The target is bis(5'-adenosyl)-triphosphatase.

Target sequence: MSFRFGQHLIKPSVVFLKTELSFALVNRKPVVPGHVLVCPLRPVERFRDLRPDEVADLFQVTQRVGTVVEKHFHGTSLTFSMQDGPEAGQTVKHVHVHVLPRKAGDFHRNDSIYEKLQKHDKEEEDSPVSWRSEEEMAEEAAALRVYFQ

Starting nanobody (VHH) binder, numbered sequentially like the target: QVQLQESGGGLVQPGGSLRLSCAASGLTSSRYNMGWFRQAPGKEREFVAMIYKLVVDPDYADSVKGRFTISRDNGKNTVYLQMDSLKPEDTAVYYCAAVPAYDYGGVYPENWASWGQGTQVTVSS

Backbone model:
């Protein structure tokens, strides 16, 4: 089976959790260790267009995923970020929540994470060598799946 | 175990440049976050620069931002620190550090698992 993230087809090998309405995947270009995404299965562009059951499931999955990545990546805090609409920096037209485990001193300035997320979403693909391989992504997804079994 | 070897230190005049290298051996360095720290005589080891994953912008101490550049060779398990516009205040032993990719390094030396032996950089007229 495969999953849709905007116009992208996502291989099951990089998905580590699926519910009836949502899925979670590892990131090809994480800005911190454990930077993952949680998405509704239906490729809805804007948050306001999700059904109430989709909103509820999305955030229940986000909470579970947050707990797991915080533990697995030895974080002590979490950043959750949703960029809804082009002026907020949305580049993939599919609702998604960024989940980022954090710890003291992970960046020189605490606000750097938001700048990195903005640059991450705006930068064009220009060097495949700079991104994680499918094998590396699949290994991380496999390790995370263990927490949900 | 990751083992780290720094090279490229030396004596340079103010305004000059040096390029430090840190070669990682043992397990693959692609599974590690990497950073540079330095220790001047009589001071504690301080953060200089770090690089997470390949494409995420590096982070720098304010004192070196705009003058130093950290980079990574994807094929060689090597991290570099390009040091331009060097000042006498940059005189220190420079240490490479590594931590497994599923963990953070960050600005605190105690968060880093592996360290090189250091390379001396001296900036003097």
């Amino acid at each position: 089976m495969s999953f849709r993230f905007g116009q992208h087809l996502i291989k099951p090998s990089v998905v580590f959790l699926k519910t009836e309405l949502s899925f979670a995947l590892v990131n090809r270009k994480p800005v911190v260790p454990g930077h993952v995404l949680v998405c509704p299965l239906r490729p809805v562009e804007r948050f306001r267009d999700l059904r109430p059951d989709e909103v509820a499931d999305l955030f229940q999955v986000t909470q579970r995923v947050g707990t797991v990545v915080e533990k697995h990546f030895h974080g002590t805090s979490l950043t959750f970020s949703m960029q809804d609409g082009p002026e907020a920096g949305q580049t993939v037209k599919h609702v998604h929540v960024h989940v980022l485990p954090r710890k003291a001193g992970d960046f020189h300035r605490n606000d750097s994470i938001y700048e990195k997320l903005q640059k991450h979403d705006k930068e064009e693909e220009d060097s495949p060598v700079s991104w994680r391989s499918e094998e590396e992504m699949a290994e991380e997804a496999a390790a995370l799946r263990v927490y949900f079994q | 175990q990751v083992q780290l070897q720094e090279s490229g230190g030396g004596l340079v005049q103010p305004g000059g440049s040096l390029r430090l290298s840190c070669a990682a051996s043992g397990l693959t360095s692609s599974r590690y976050n990497m950073g540079w720290f330095r220790q001047a005589p009589g001071k504690e080891r301080e953060f200089v620069a770090m690089i997470y994953k390949l494409v995420v912008d590096p982070d720098y101490a304010d004192s070196v931002k705009g003058r130093f550049t950290i980079s990574r060779d994807n094929g060689k398990n090597t991290v570099y620190l390009q040091m331009d516009s060097l000042k006498p205040e940059d005189t220190a032993v420079y240490y490479c550090a590594a931590v497994p990719a599923y963990d953070y390094g960050g600005v605190y030396p105690e968060n880093w698992a592996s360290w090189g032996q250091g390379t001396q950089v001296t900036v003097s007229s």

All interfaces and changes in binding described here are computed by a model, not measured.

## Design 1: Y52L/A101P/D103T

The binder's Y52 in CDR2 is replaced along with A101 and D103 in CDR3. Their contacts are unknown, since the starting nanobody cannot be placed reliably on the target. Predicted affinity decreases. The variant's placement is also uncertain, so no contact explains the loss, and the start remains the incumbent.

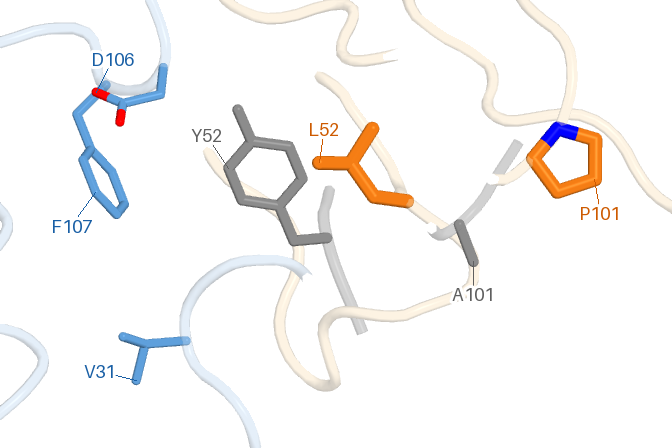
Y52L and A101P near target V31, D106 and F107, with old side chains gray, new ones orange and target residues blue. These views use one predicted model apiece and draw its polar contacts as dashes; the text goes by what most predictions agree on, which may be fewer bonds.

## Design 2: A101F

Binder A101, still without known partners, becomes phenylalanine. This is predicted to diminish binding. No dependable binding mode emerges to suggest why.

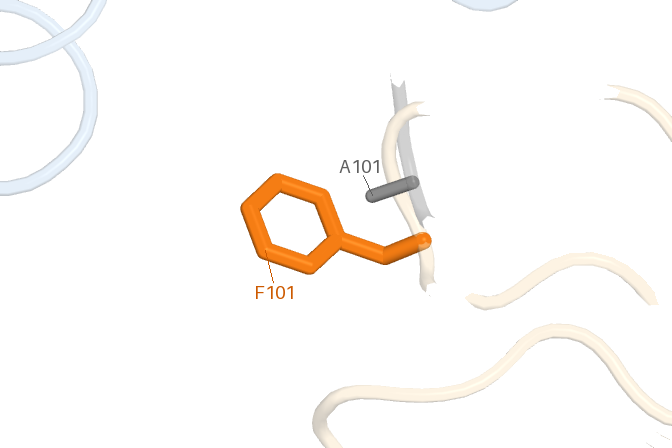
A101F, with no target residue close enough to draw.

## Design 3: Y102L

Leucine replaces the neighbouring CDR3 residue Y102, whose contacts are likewise undefined. Predicted affinity increases, making this the incumbent. The complex now has a credible arrangement, with L102 against the target's helical H72 and F73. A compact aliphatic group probably fits these rings better than a long, polar-tipped tyrosine.

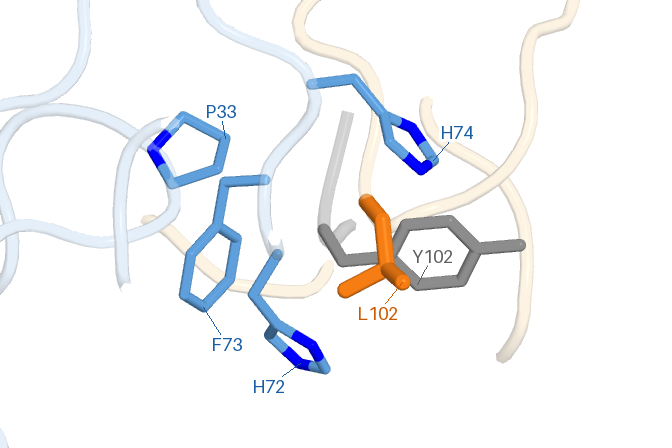
Y102L beside target P33, H72, F73 and H74.

## Design 4: Y104S

In CDR3, Y104 rests on target loop residues V32, P33 and D106. Replacing it with serine is predicted to boost binding, and the change is kept. S104 lies against target K103 instead, forming a hydrogen bond that involves backbone. The smaller residue may let the loops settle closer together.

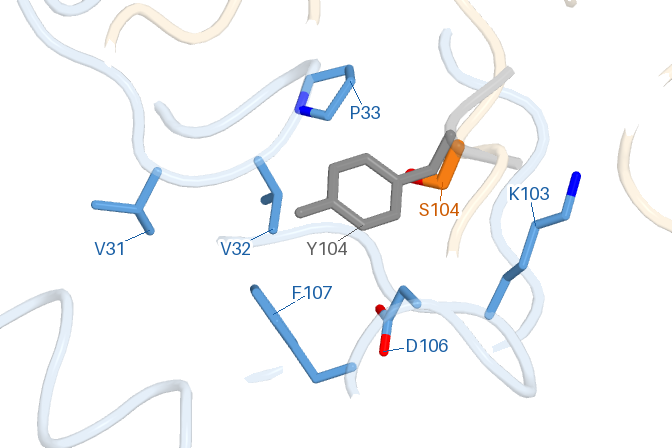
Y104S among target V32, P33, K103 and D106.

## Design 5: L54T

Threonine replaces CDR2's L54, which grazes target P30, F73, R132 and E140. Predicted affinity decreases. T54 brushes target P30, P33 and R132, while binder D62 gains packing and hydrogen bonds with target H108. Those gains apparently cannot offset a shorter, more polar side chain that no longer reaches F73.

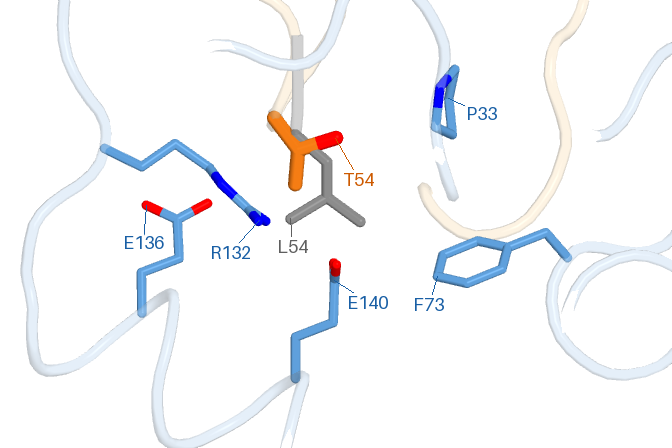
L54T near target P33, F73, R132 and E140.

## Design 6: V55L/D103V/V107P

In CDR2, V55 covers target P30 through P33. In CDR3, D103 hydrogen-bonds to target H74, while V107 pairs backbones with target G105 and contacts F107 and H108 there. Replacing all three is predicted to diminish binding greatly, and the complex loses its defined arrangement. Valine cannot reproduce aspartate's hydrogen bond, and proline lacks a backbone NH, but the individual effects cannot be separated.

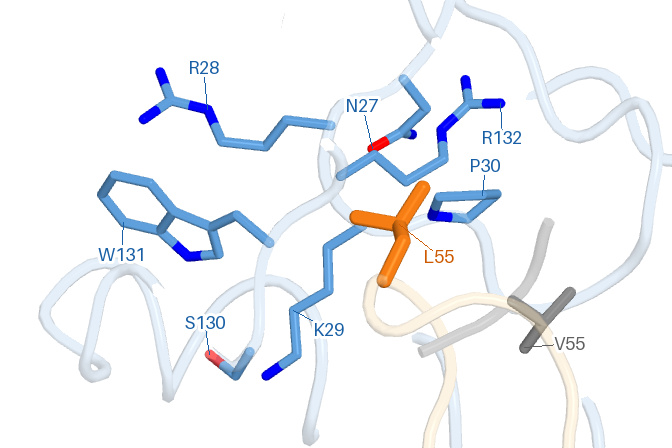
V55L laid onto the incumbent's pose, near target K29, P30, S130 and W131.

## Design 7: D103T

Binder D103, which both leans on and hydrogen-bonds to target H74, becomes threonine. Predicted affinity decreases. T103 only skims target F73, H74 and K103, and the hydrogen bond is gone. Its hydroxyl probably lacks the reach and charge that suit a carboxylate to this site.

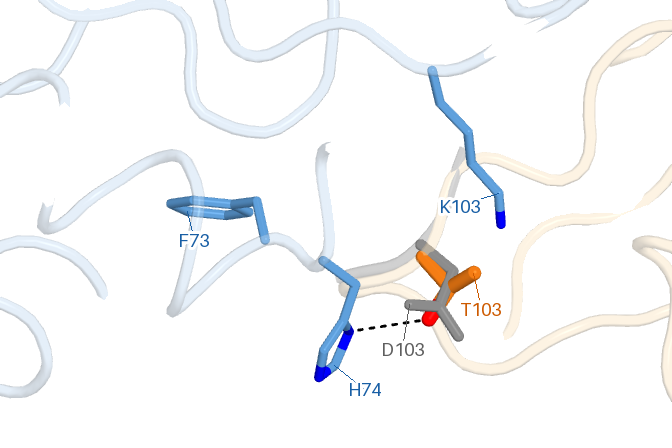
D103T beside target F73, H74 and K103.

## Design 8: P58L/G106E/Y108K

CDR2's P58 has no lasting target contact. In CDR3, G106 grazes target G105 and D106, and Y108 lies over target A104 and G105. With all three replaced, predicted affinity decreases sharply. The binder can no longer be placed reliably. Putting charged side chains against this target loop may be costly, though losing the proline could also reshape CDR2.

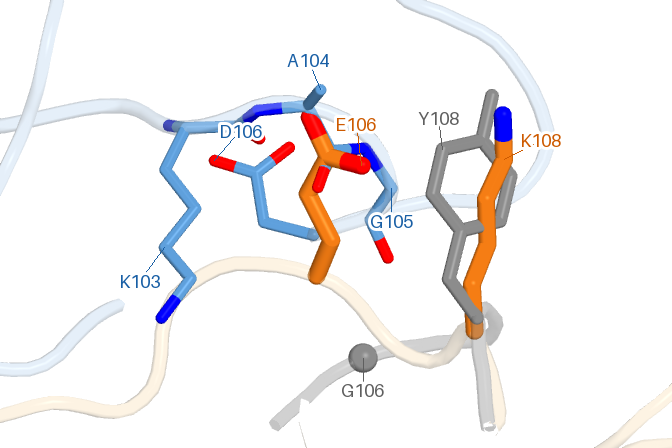
Y108K and G106E laid onto the incumbent's pose, beside target K103 through D106.

## Design 9: G106N

Binder G106, in light contact with target G105 and D106, alone becomes asparagine. The replacement is predicted to diminish binding severely, leaving no trustworthy arrangement. There may be no room for a side chain here, or CDR3 may need a backbone turn that glycine adopts most easily.

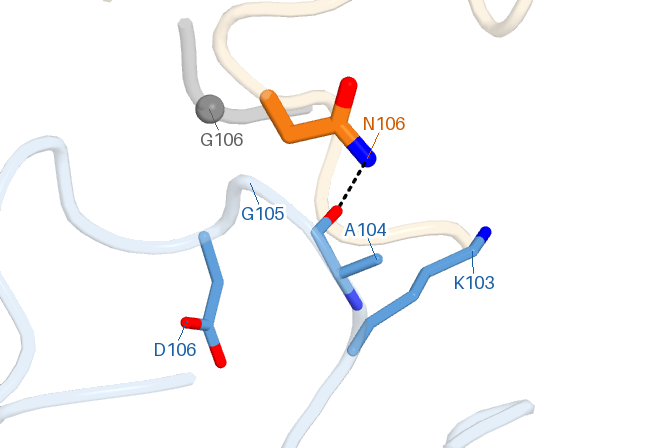
G106N beside target K103, A104, G105 and D106.

## Design 10: D103Y

Tyrosine replaces binder D103, the hydrogen-bond partner of target H74. Predicted affinity decreases steeply, and the binding mode becomes uncertain. The ring may crowd the site. Since the smaller threonine also loses, the preference seems to involve aspartate's chemistry as well as its size.

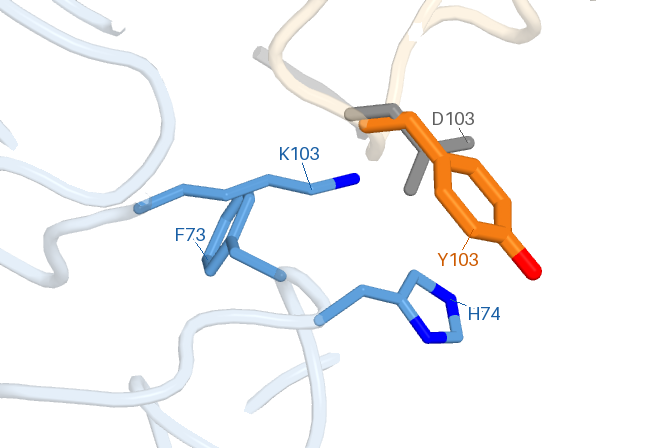
D103Y beside target F73, H74 and K103.

## Design 11: D59V/A101Q/L102M

CDR2's D59 forms a salt bridge with target K116, while CDR3's A101 brushes target P33 and L102 sits on target H72 and F73. Together, the replacements are predicted to diminish binding. M102 keeps leucine's partners, but V59 and Q101 make no persistent contact, and binder S104 loses its hydrogen bond to target K103. The missing polar interactions are a plausible cause.

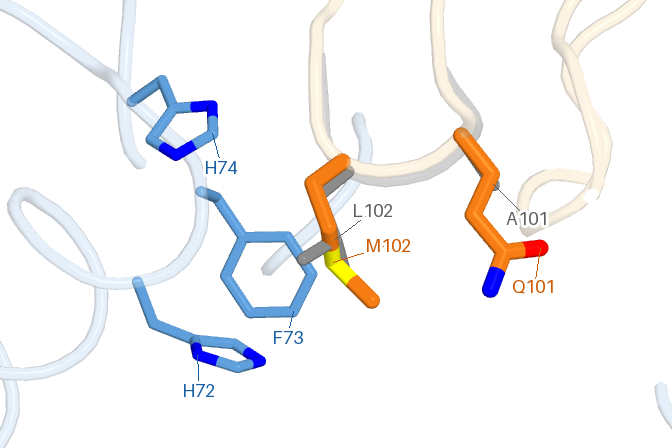
L102M and A101Q near target H72, F73 and H74.

## Design 12: Y52H/D57R

Both replacements fall in CDR2, where Y52 rests on target P33 and D57 lies near the similarly charged target E123. Predicted affinity decreases. R57 does form a salt bridge with E123, and H52 still meets P33, but binder S104 shifts from target K103 to P33, losing its hydrogen bond. A surface salt bridge competes with water and may be worth too little to compensate.

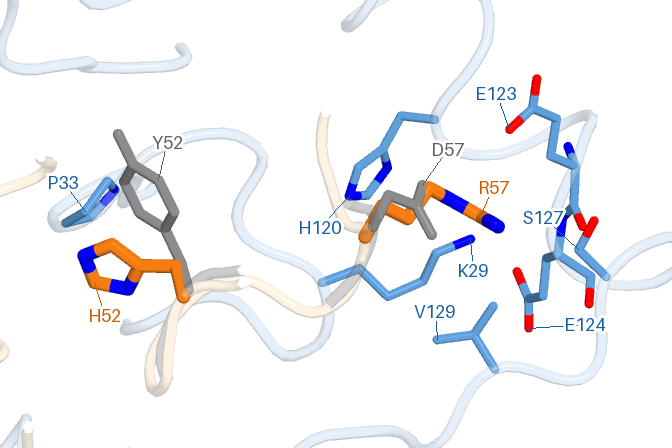
D57R and Y52H near target K29, P33, E123 and E124.

## Design 13: V55K/V56Y/S104Y

Binder V55 covers target P30 through P33, V56 contacts target S130 and W131, and S104 bonds to target K103. Changing them to lysine, tyrosine and tyrosine is predicted to diminish binding greatly. No reliable arrangement survives. Lysine seems poorly suited to a valine- and proline-rich surface, although either added ring could also interfere, and S104Y reverses an earlier gain.

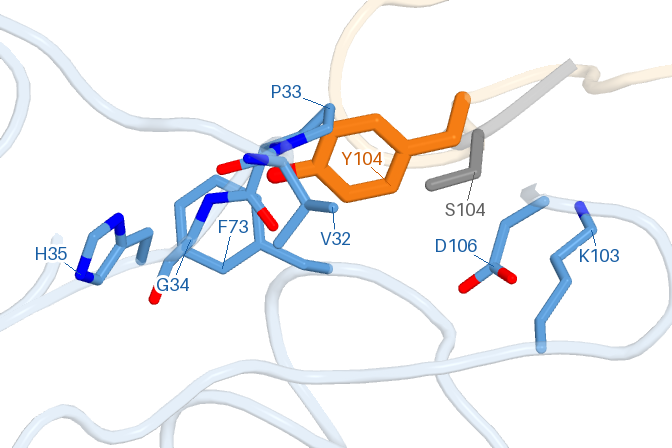
S104Y laid onto the incumbent's pose, near target V32, P33, K103 and D106.

## Design 14: Y52W/Y108A

Binder Y52, on target P33, grows to tryptophan, while Y108, over target A104 and G105, shrinks to alanine. Predicted affinity decreases markedly. W52 retains P33. A108 touches target G105 and pairs backbones with it but loses A104, and binder S104 loses its hydrogen bond to target K103. Reduced coverage at 108, excess bulk at 52, or both may be responsible.

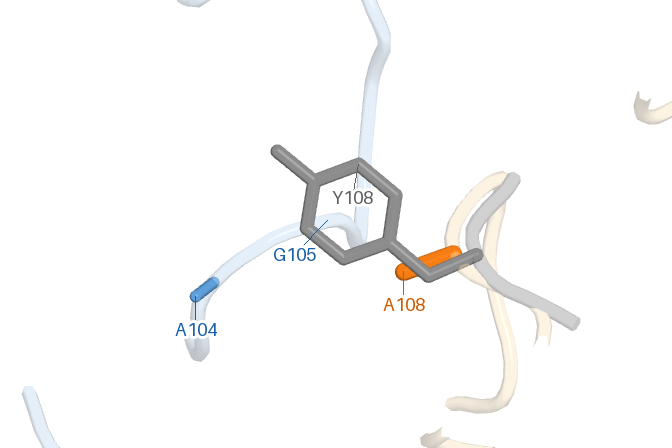
Y108A beside target A104 and G105.

## Design 15: Y52L/A101F

Leucine replaces binder Y52, which rests on target P33, and phenylalanine replaces A101, which grazes the same proline. The pair is predicted to boost binding and gives a new incumbent. L52 keeps the P33 contact, whereas F101 has no consistent partner. Binder D103 gains a salt bridge with target K103, as S104 gives up its hydrogen bond there and meets P33.

The benefit may therefore come indirectly, through a repositioned CDR3. Both replacements appear in losing designs made from the starting sequence, suggesting that their value depends on each other or on the intervening changes.

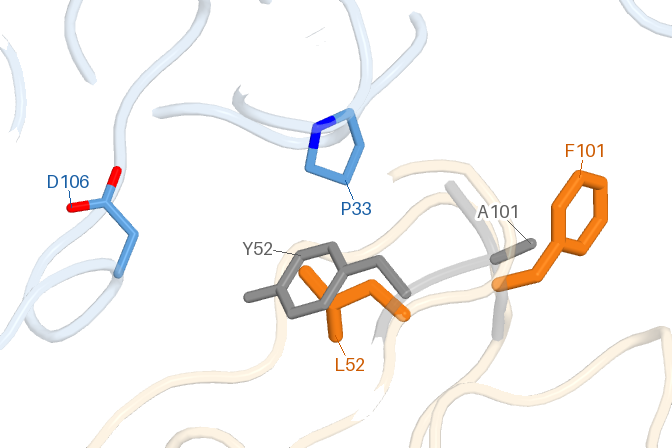
Y52L and A101F near target P33 and D106.

## Design 16: K53V/L54I/P100G

In CDR2, K53 forms a salt bridge with target E136, and L54 now sits against target P33 and F73. CDR3's P100 has no regular partner. When all three are replaced, predicted affinity increases, and the design becomes the incumbent.

I54 adds target P30 to leucine's contacts, while V53 and G100 do not engage the target steadily. The salt bridge disappears, binder V56 leaves target W131, and S104 leaves target P33. Better nonpolar fit at 54 or a more pliable CDR3 may outweigh these losses, but neither is tested alone.

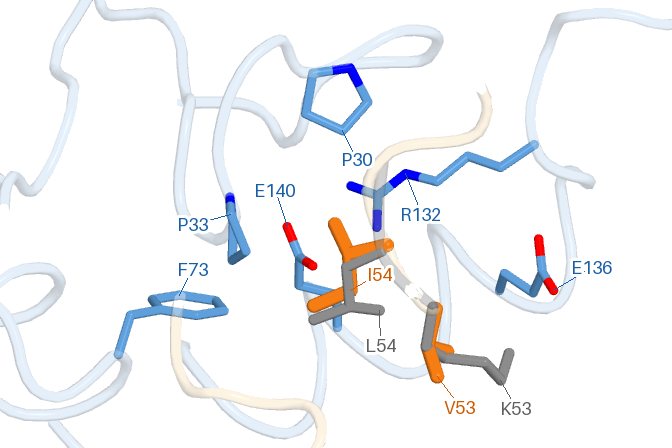
L54I and K53V near target P30, P33, F73 and E136.

## Design 17: I54Y

Tyrosine replaces binder I54, which nestles among target P30, P33 and F73. This is predicted to diminish binding strongly. Y54 lies against target R132 and E136 instead, suggesting that the ring is too large for the nonpolar patch and turns toward charged neighbours.

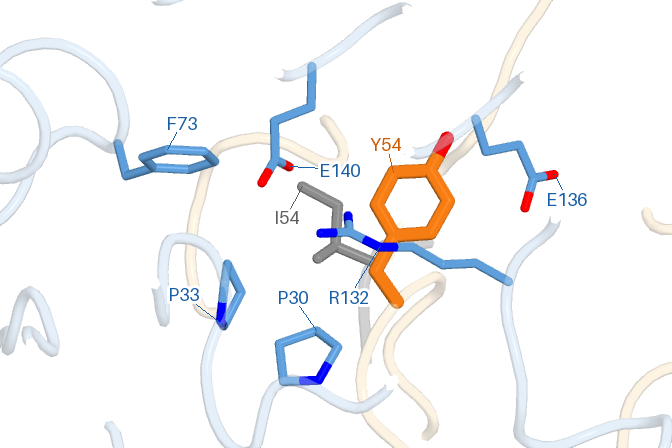
I54Y among target P30, P33, F73, R132 and E136.

## The resulting binder

Design 16 is the best overall, with predicted binding far better than the start's. It carries Y52L/K53V/L54I/P100G/A101F/Y102L/Y104S, and its interface is modelled with confidence.

Final sequence: QVQLQESGGGLVQPGGSLRLSCAASGLTSSRYNMGWFRQAPGKEREFVAMILVIVVDPDYADSVKGRFTISRDNGKNTVYLQMDSLKPEDTAVYYCAAVGFLDSGGVYPENWASWGQGTQVTVSS

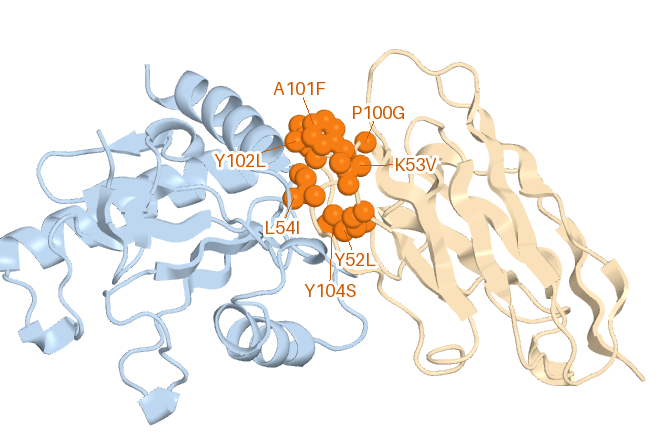
The final complex, with the target pale blue, the binder pale orange and side chains that differ from the start as orange spheres.

## What the target favors

In CDR2, the predictions favor medium-sized aliphatic side chains: L52, I54 and V55 together cover the target's P30–P33 loop, with I54 also reaching target F73 and V56 touching target S130. In CDR3, they favor leucine at 102 against target H72 and F73, aspartate at 103 to engage target H74 and K103, a small residue at 104 and glycine at 106.

Binder V107 and Y108 hold the target's A104–G105 segment through backbone pairing and surface contact, though neither is varied alone. Binder N111 bonds to target A104, and framework F47 and Y60 engage target H108. Salt bridges from binder R31 and D57 to target E139 and K29 complete the modelled interface.

The predictions disfavor tyrosine at binder positions 54, 102, 103 and 104, threonine at 54 or 103, and added bulk at 106. They also caution against judging a design by one interaction, since predicted affinity can fall as a salt bridge forms and rise as another is lost.